The target is the DUF5071 domain-containing protein from Pseudomonadota.

Target sequence: MRSDLAALLPKDKMDTERAKAIIALNHAEVEPLLPALLEWMQDINWPVAQVLQPFLARVGRPLAPHVRNVLETDDDVWKGWVLRHIVAESPELQAMLGGDIERLANHPTPGERAEELDILAKELLA

Starting nanobody, numbered sequentially along its chain: QVQLVESGGGLVQAGGSLRLSCAASGFIFEIFPMYWYRQAPGKEREWVAAIGPVFGTTRYADSVKGRFTISRDNAKNTVYLQMNSLKPEDTAVYYCNVQVYGGYGSVDNYWGQGTQVTVSA

Structure prediction before any mutation:
């Protein structure tokens, strides 16, 4: 694990140059950063989120435990961005997170229902 | 080698407060989420709180919301749990936890030794 990983993270939502540099790295070097990179997906409209989204959608299996952690939060908007823009575009994540998607479809919290995550989860299961 | 050392536990009366600390070393602290768990006698270990590395986004188990506050100080490699309005049912050993990349799409869980919190009626 390289010692300069923290310095690679974007400094703010407008720091697309650091985001571009991260996605150009070897995937194994990026894997330690995946939980931090998912925090930049809290608003898909951020310029950094736009740069990171296509890369994160292609990561696959290494992202699954970190997406699961997002789904366990009460930040239902963040869950929605991650489901719609990462999980929905990744058959591998959909397969690995099947149980989590079924829980959303069948046993949503009130906040998850308000963000229509149960509807989205049912579409992913179809 | 990852090390997590909890401190700040003790005996307190119901309604009281305690502040737990977890000193972390052996990994790049500022890029990982940090967690608190607890385990009451005869019970399974249960999640209590989490804090993210970038924005400090916090989340809490329903049983502690409004009473407990998780925070982190990246300069000191330390995560905290401020526990207010303590109840006897909060009595447990409290553990700090981090999930660090384990290779092949997996994460390794690391735990501290725990710190005892006892809340008397």
């Amino acid at each position: 694990m390289r010692s300069d990983l923290a310095a690679l993270l974007p400094k703010d939502k407008m720091d697309t140059e650091r985001a571009k540099a991260i996605i150009a790295l070897n995937h194994a070097e990026v894997e330690p950063l995946l939980p931090a990179l998912l925090e930049w997906m809290q608003d898909i409209n951020w310029p950094v989120a736009q740069v990171l989204q296509p890369f994160l959608a292609r990561v696959g299996r290494p992202l699954a435990p970190h997406v699961r952690n997002v789904l366990e939060t009460d930040d239902d908007v963040w869950k929605g961005w991650v489901l719609r823009h990462i999980v929905a575009e990744s058959p591998e994540l959909q397969a690995m997170l099947g149980g989590d998607i079924e829980r959303l479809a069948n046993h949503p919290t009130p906040g998850e229902r308000a963000e229509e995550l149960d509807i989205l989860a049912k579409e992913l299961l179809a | 080698q990852v090390q997590l050392v909890e401190s700040g536990g003790g005996l307190v009366q119901a309604g009281g407060s305690l502040r737990l600390s977890c000193a972390a070393s052996g990994f790049i602290f500022e890029i990982f989420p940090m967690y608190w768990y607890r385990q009451a006698p005869g019970k399974e270990r249960e999640w209590v709180a989490a804090i993210g590395p970038v924005f400090g986004t916090t989340r809490y188990a329903d049983s502690v919301k409004g009473r407990f506050t998780i925070s982190r100080d990246n300069a000191k490699n330390t995560v905290y749990l401020q526990m207010n309005s303590l109840k006897p049912e909060d009595t447990a050993v409290y553990y700090c936890n981090v999930q660090v990349y384990g290779g092949y799409g997996s994460v390794d869980n690391y735990w501290g030794q725990g710190t005892q919190v006892t809340v008397s009626a």

All structures and binding outcomes here are computed predictions, untested by experiment.

What happens in round 1, when R59Q replaces an arginine in the nanobody's CDR2?

Result: Predicted binding is about the same, so the starting design stays. R59 lies against target E72 and T73 and hydrogen-bonds to the E72 backbone. Glutamine keeps the T73 contact and bonds to the backbone of target D74 instead, apparently an even trade.

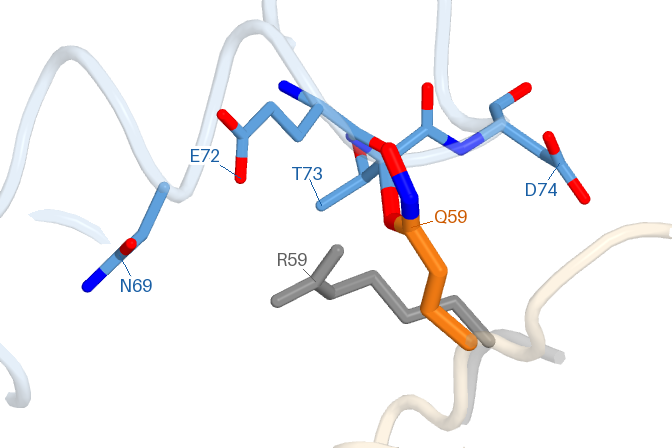
R59Q, with the old side chain in gray, the new one in orange and target N69, E72, T73 and D74 in blue. Dashes in these pictures mark polar contacts in a single prediction; the text counts only contacts that most of the models share.

How does I31Y/R59D, spanning CDR1 and CDR2, fare in round 2?

Result: The pair is predicted to diminish binding greatly and is dropped. Binder I31 had nestled against target L5, A6, P32 and L33, but the variant cannot be placed reliably. Tyrosine may crowd that hydrophobic patch, or aspartate may repel target E72 and D74; this round cannot separate the two.

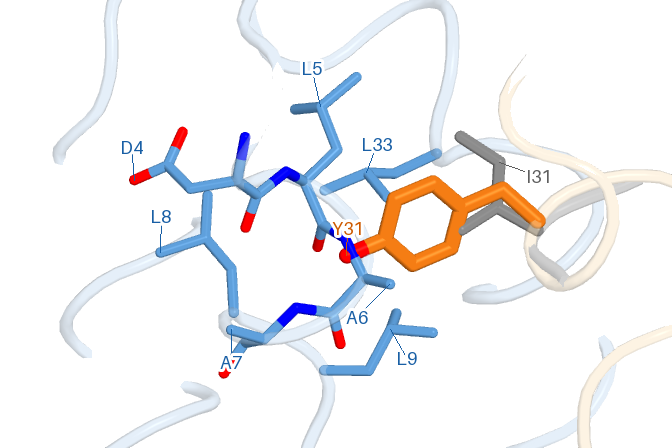
I31Y, overlaid on the earlier design's pose, with target L5, A6, L9 and L33 among the residues drawn.

What does P53T in CDR2 do in round 3?

Result: Predicted binding diminishes sharply, and proline stays. P53 rests on target A36 and E39, whereas threonine yields no dependable binding pose. The proline ring may hold the loop in a shape that fits this target helix.

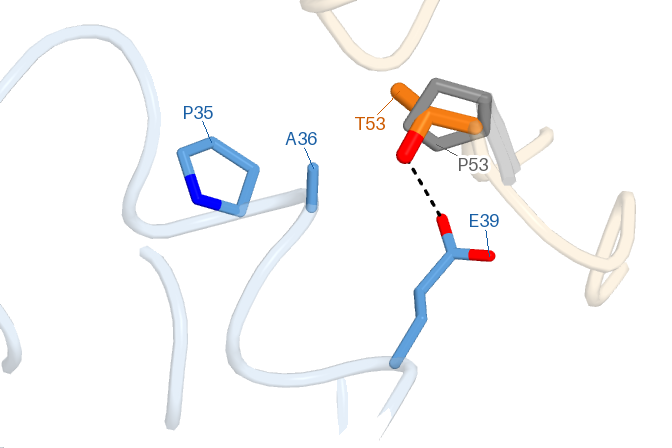
P53T beside target P35, A36 and E39.

Round 4 tries F32M in CDR1: what comes of trading a ring for a flexible chain?

Result: The swap leaves predicted binding essentially unchanged and is not kept. F32 contacts target M1, while methionine only grazes target P32. The M1 contact seems dispensable in this design.

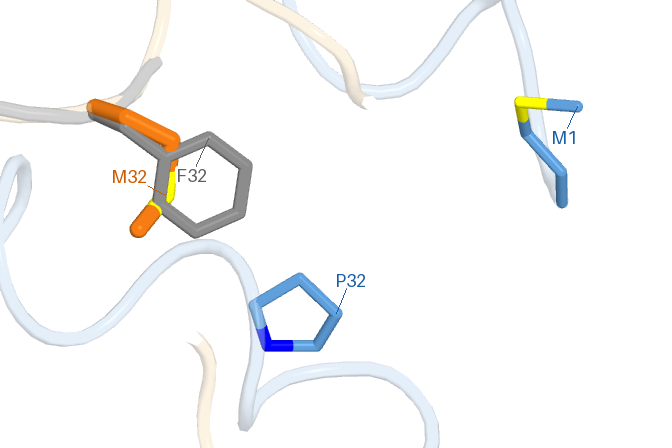
F32M with target M1 and P32.

What if round 5 puts a positive charge in CDR2 with V54K?

Result: Binding is predicted to diminish greatly, so valine remains. V54 sits against target A36, E39 and W40, and its backbone hydrogen-bonds to E39. With lysine, the complex has no trustworthy arrangement. Despite the nearby glutamate, this spot probably suits a compact hydrophobic group better than a long, charged one.

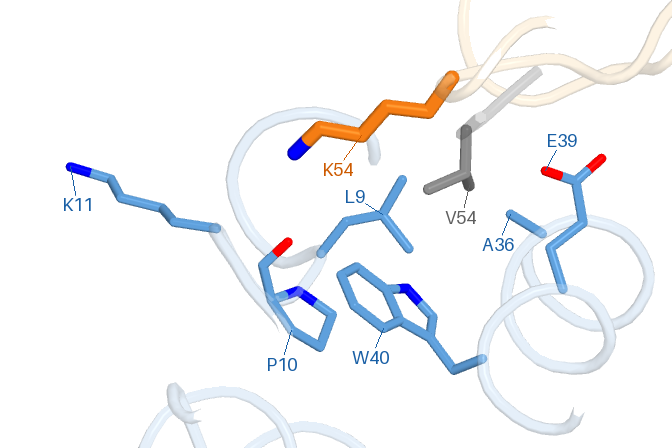
V54K, superimposed on the earlier design's pose, near target L9, P10, K11, A36, E39 and W40.

How does G52Q, adding a side chain in CDR2, turn out in round 6?

Result: It is predicted to boost binding and becomes the best design so far. Glycine hardly reaches target E39, but glutamine lies against both E39 and W78, probably filling unused space. Elsewhere, binder R59 gains a salt bridge with target E72.

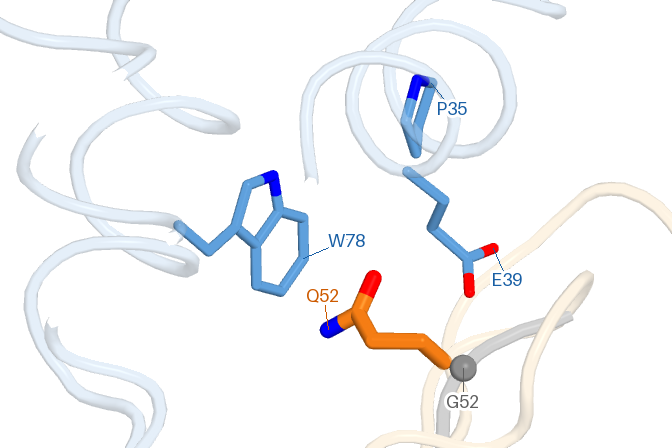
G52Q with target P35, E39 and W78.

What follows in round 7 from adding G56A/R59S, both in CDR2?

Result: Together the swaps boost predicted binding, and both are carried forward with Q52. Alanine, like glycine before it, only brushes target E39. Serine keeps the contact with target T73 but gives up E72, salt bridge included, while binder Q99 recovers the hydrogen bond to target N69 that it had at the start. Alanine may steady the loop and serine may ease the fit, though this round alone credits neither.

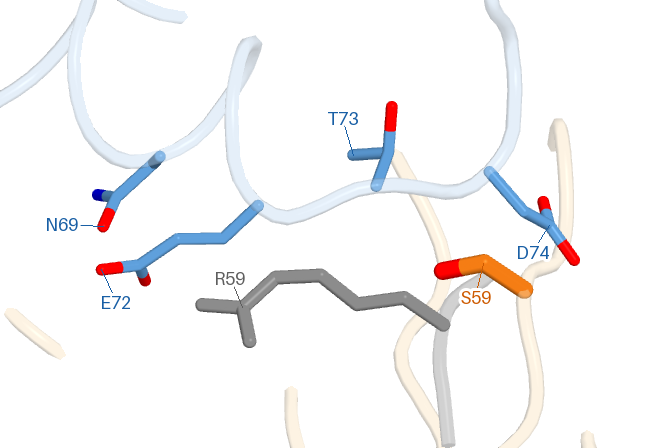
R59S near target N69, E72, T73 and D74.

Round 8 moves to CDR3: what is the effect of G105S?

Result: Serine is predicted to diminish binding and is set aside. G105 lightly touches target E31, R61, P62 and P65, and serine retains only the faint E31 contact. Glycine's small size or backbone freedom may let the loop lie closer to the target.

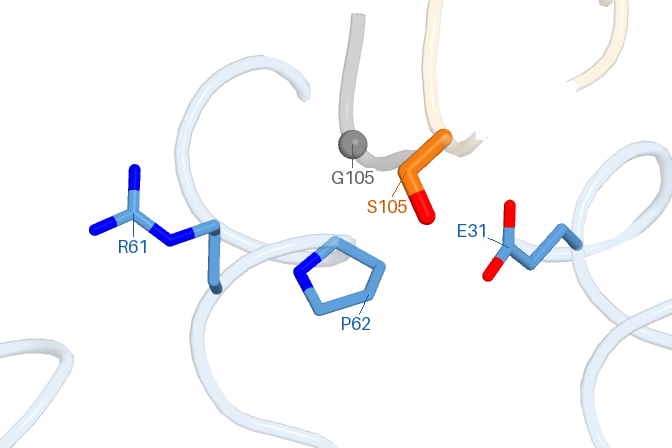
G105S alongside target E31, R61 and P62.

What about placing valines in CDR1 and CDR2 with I31V/P53V in round 9?

Result: Predicted binding diminishes steeply, and neither swap is kept. The shorter V31 still meets target L5 and A6 but loses L33. V53 exchanges proline's packing against target A36 and E39 for a backbone hydrogen bond to E39, and binder K65 gains packing against target D74. Lost nonpolar contact could explain the decline, with either swap or both responsible.

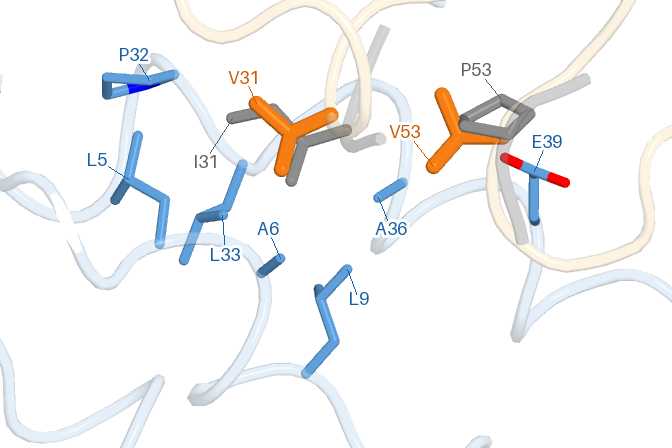
I31V and P53V with target L5, A6, L9, P32, L33, A36 and E39.

How does the CDR1 pair E30D/F32M do in round 10?

Result: It is predicted to diminish binding, so the best design so far stands. E30 leans on target A6, which the shorter aspartate scarcely reaches. Binder residue 32 moves from target M1 to P35, and binder I28 shifts from target S3 to R2. Because F32M alone made little difference, E30D is the likelier cause, although that earlier test used a different CDR2.

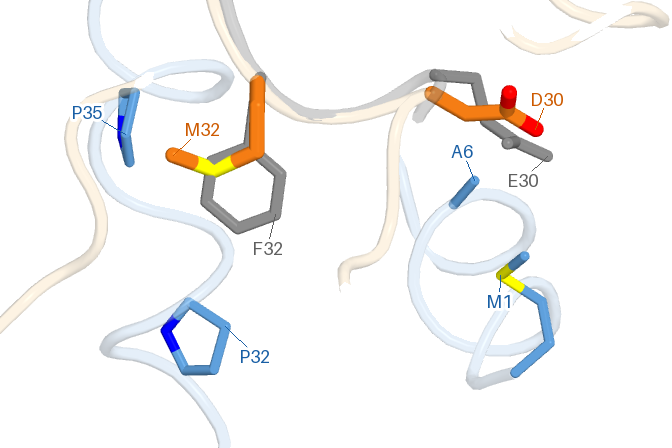
E30D and F32M near target M1, A6, P32 and P35.

What happens when round 11 turns an aromatic CDR2 residue aliphatic with F55L?

Result: Leucine is predicted to boost binding and joins the best design so far. Both side chains contact target E39, W40 and W46, and the backbone hydrogen bond to E39 persists. Elsewhere, binder Y101 picks up target M1, while binder P53 loses target E39. These contacts do not clearly explain the gain.

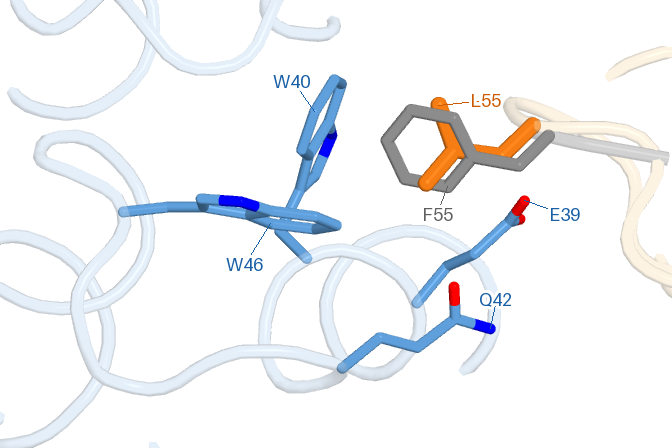
F55L among target E39, W40, Q42 and W46.

Round 12 restores the original CDR2 arginine with S59R: how does that go?

Result: The swap is predicted to diminish binding greatly, and serine stays. Where serine meets only target T73, arginine also reaches D74 and forms a salt bridge with D75. However, binder V54 loses its packing against target A36 and E39, and binder G105 loses a backbone hydrogen bond to target E31. Arginine was tolerated earlier, so it seems to disturb the fit of this remodelled CDR2 in particular. A new salt bridge need not repay losses elsewhere.

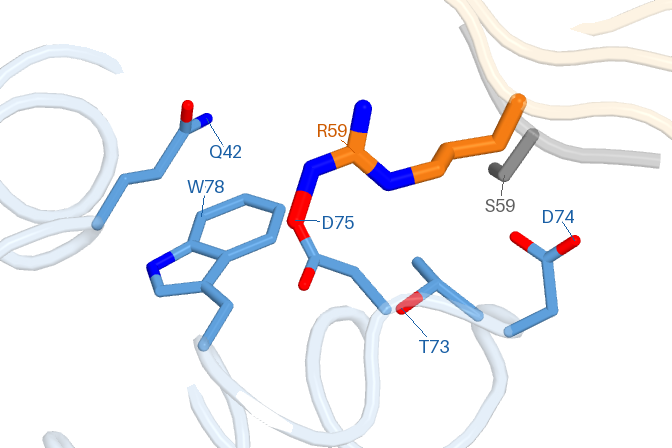
S59R with target Q42, T73, D74, D75 and W78.

What does Y35N in CDR1 bring in round 13?

Result: Predicted binding holds about level, and tyrosine is retained. Y35 touches and hydrogen-bonds to target N69, whereas asparagine makes no lasting target contact. Binder P53 regains target E39, which may offset the loss, or the tyrosine may simply contribute little.

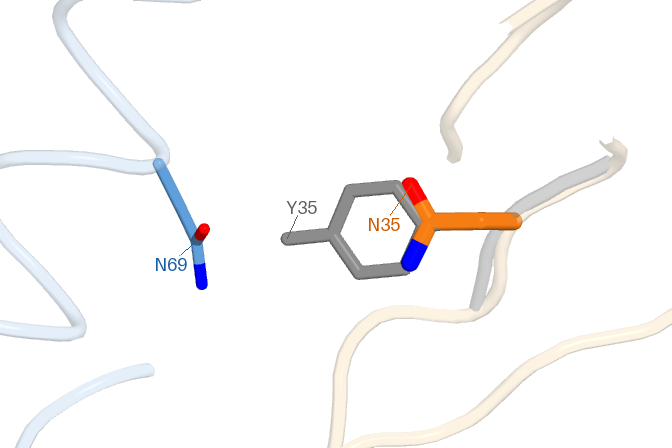
Y35N and target N69.

How does Q99Y in CDR3 play out in round 14?

Result: Modelled binding diminishes severely, so glutamine is kept. Q99 hydrogen-bonds to target N69, and the tyrosine variant has no reliable placement. The ring may be too bulky here, so the decline could reflect crowding as well as a lost bond.

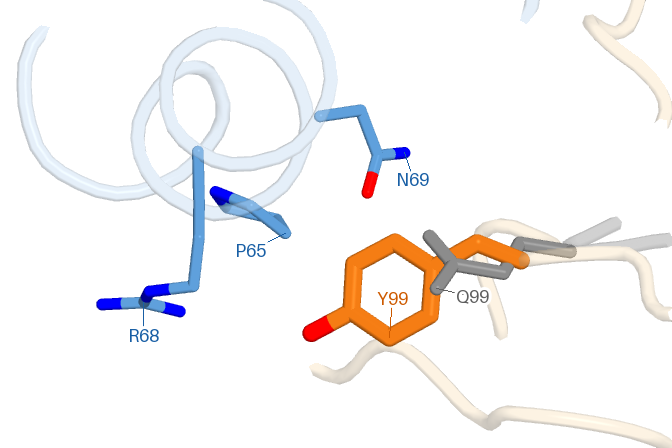
Q99Y near target P65, R68 and N69.

What comes of P53R in CDR2 in round 15?

Result: Arginine is predicted to diminish binding greatly and is discarded. Proline rests on target A36, while the variant's position on the target is uncertain. As with threonine, losing the ring may alter the loop, and a long, charged chain probably fits poorly against the helix.

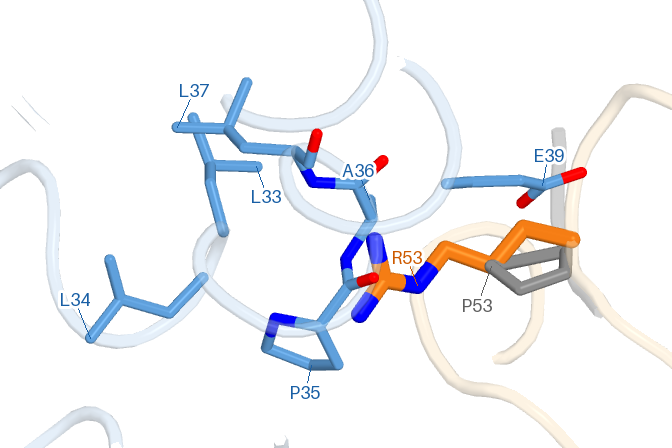
P53R, laid onto the earlier design's pose, beside target L33, L34, P35, A36, L37 and E39.

The best design overall carries G52Q/F55L/G56A/R59S. Its modelled interface is confident, and the swaps together are predicted to boost binding greatly over the start.

Final sequence: QVQLVESGGGLVQAGGSLRLSCAASGFIFEIFPMYWYRQAPGKEREWVAAIQPVLATTSYADSVKGRFTISRDNAKNTVYLQMNSLKPEDTAVYYCNVQVYGGYGSVDNYWGQGTQVTVSA

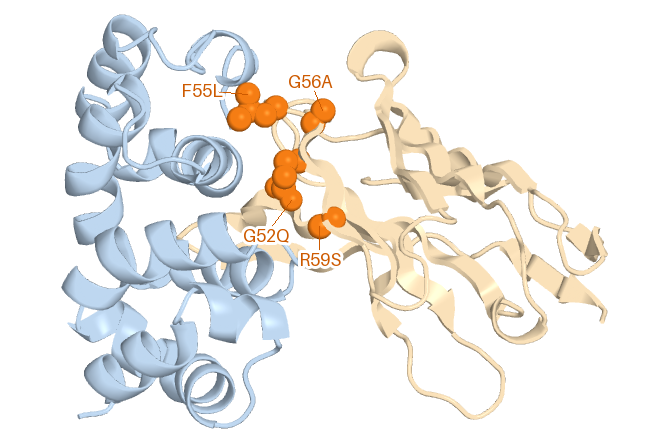
The final complex, with the target in pale blue, the binder in pale orange and side chains that differ from the start as orange spheres.

What does this target want from a binder?

The predictions favor a CDR2 fitted closely around target E39, which receives backbone hydrogen bonds from binder V54, L55 and A56. They prefer glutamine at binder position 52 to reach target W78, proline at 53 against target A36, compact valine at 54 beside target W40, and leucine over phenylalanine at 55. Small residues suit 56 and 59: alanine was never tested alone, but serine is strongly preferred to arginine in the final loop.

Outside CDR2, the favored design keeps hydrophobic I31 against target L5, A6 and L33, and E30 against target A6, though both were changed only in paired swaps. In CDR3 it keeps polar Q99 bonded to target N69 and glycine at 105 near target E31. Binder positions 32 and 35 appear more tolerant, each accepting a lone swap with little predicted effect.

The predictions argue against replacing binder P53, putting lysine at 54 or tyrosine at 99, and giving 105 even a serine side chain. Although the site has several acidic residues, every swap that introduces lysine or arginine is predicted to diminish binding greatly, suggesting that close fit matters more here than added opposite charge.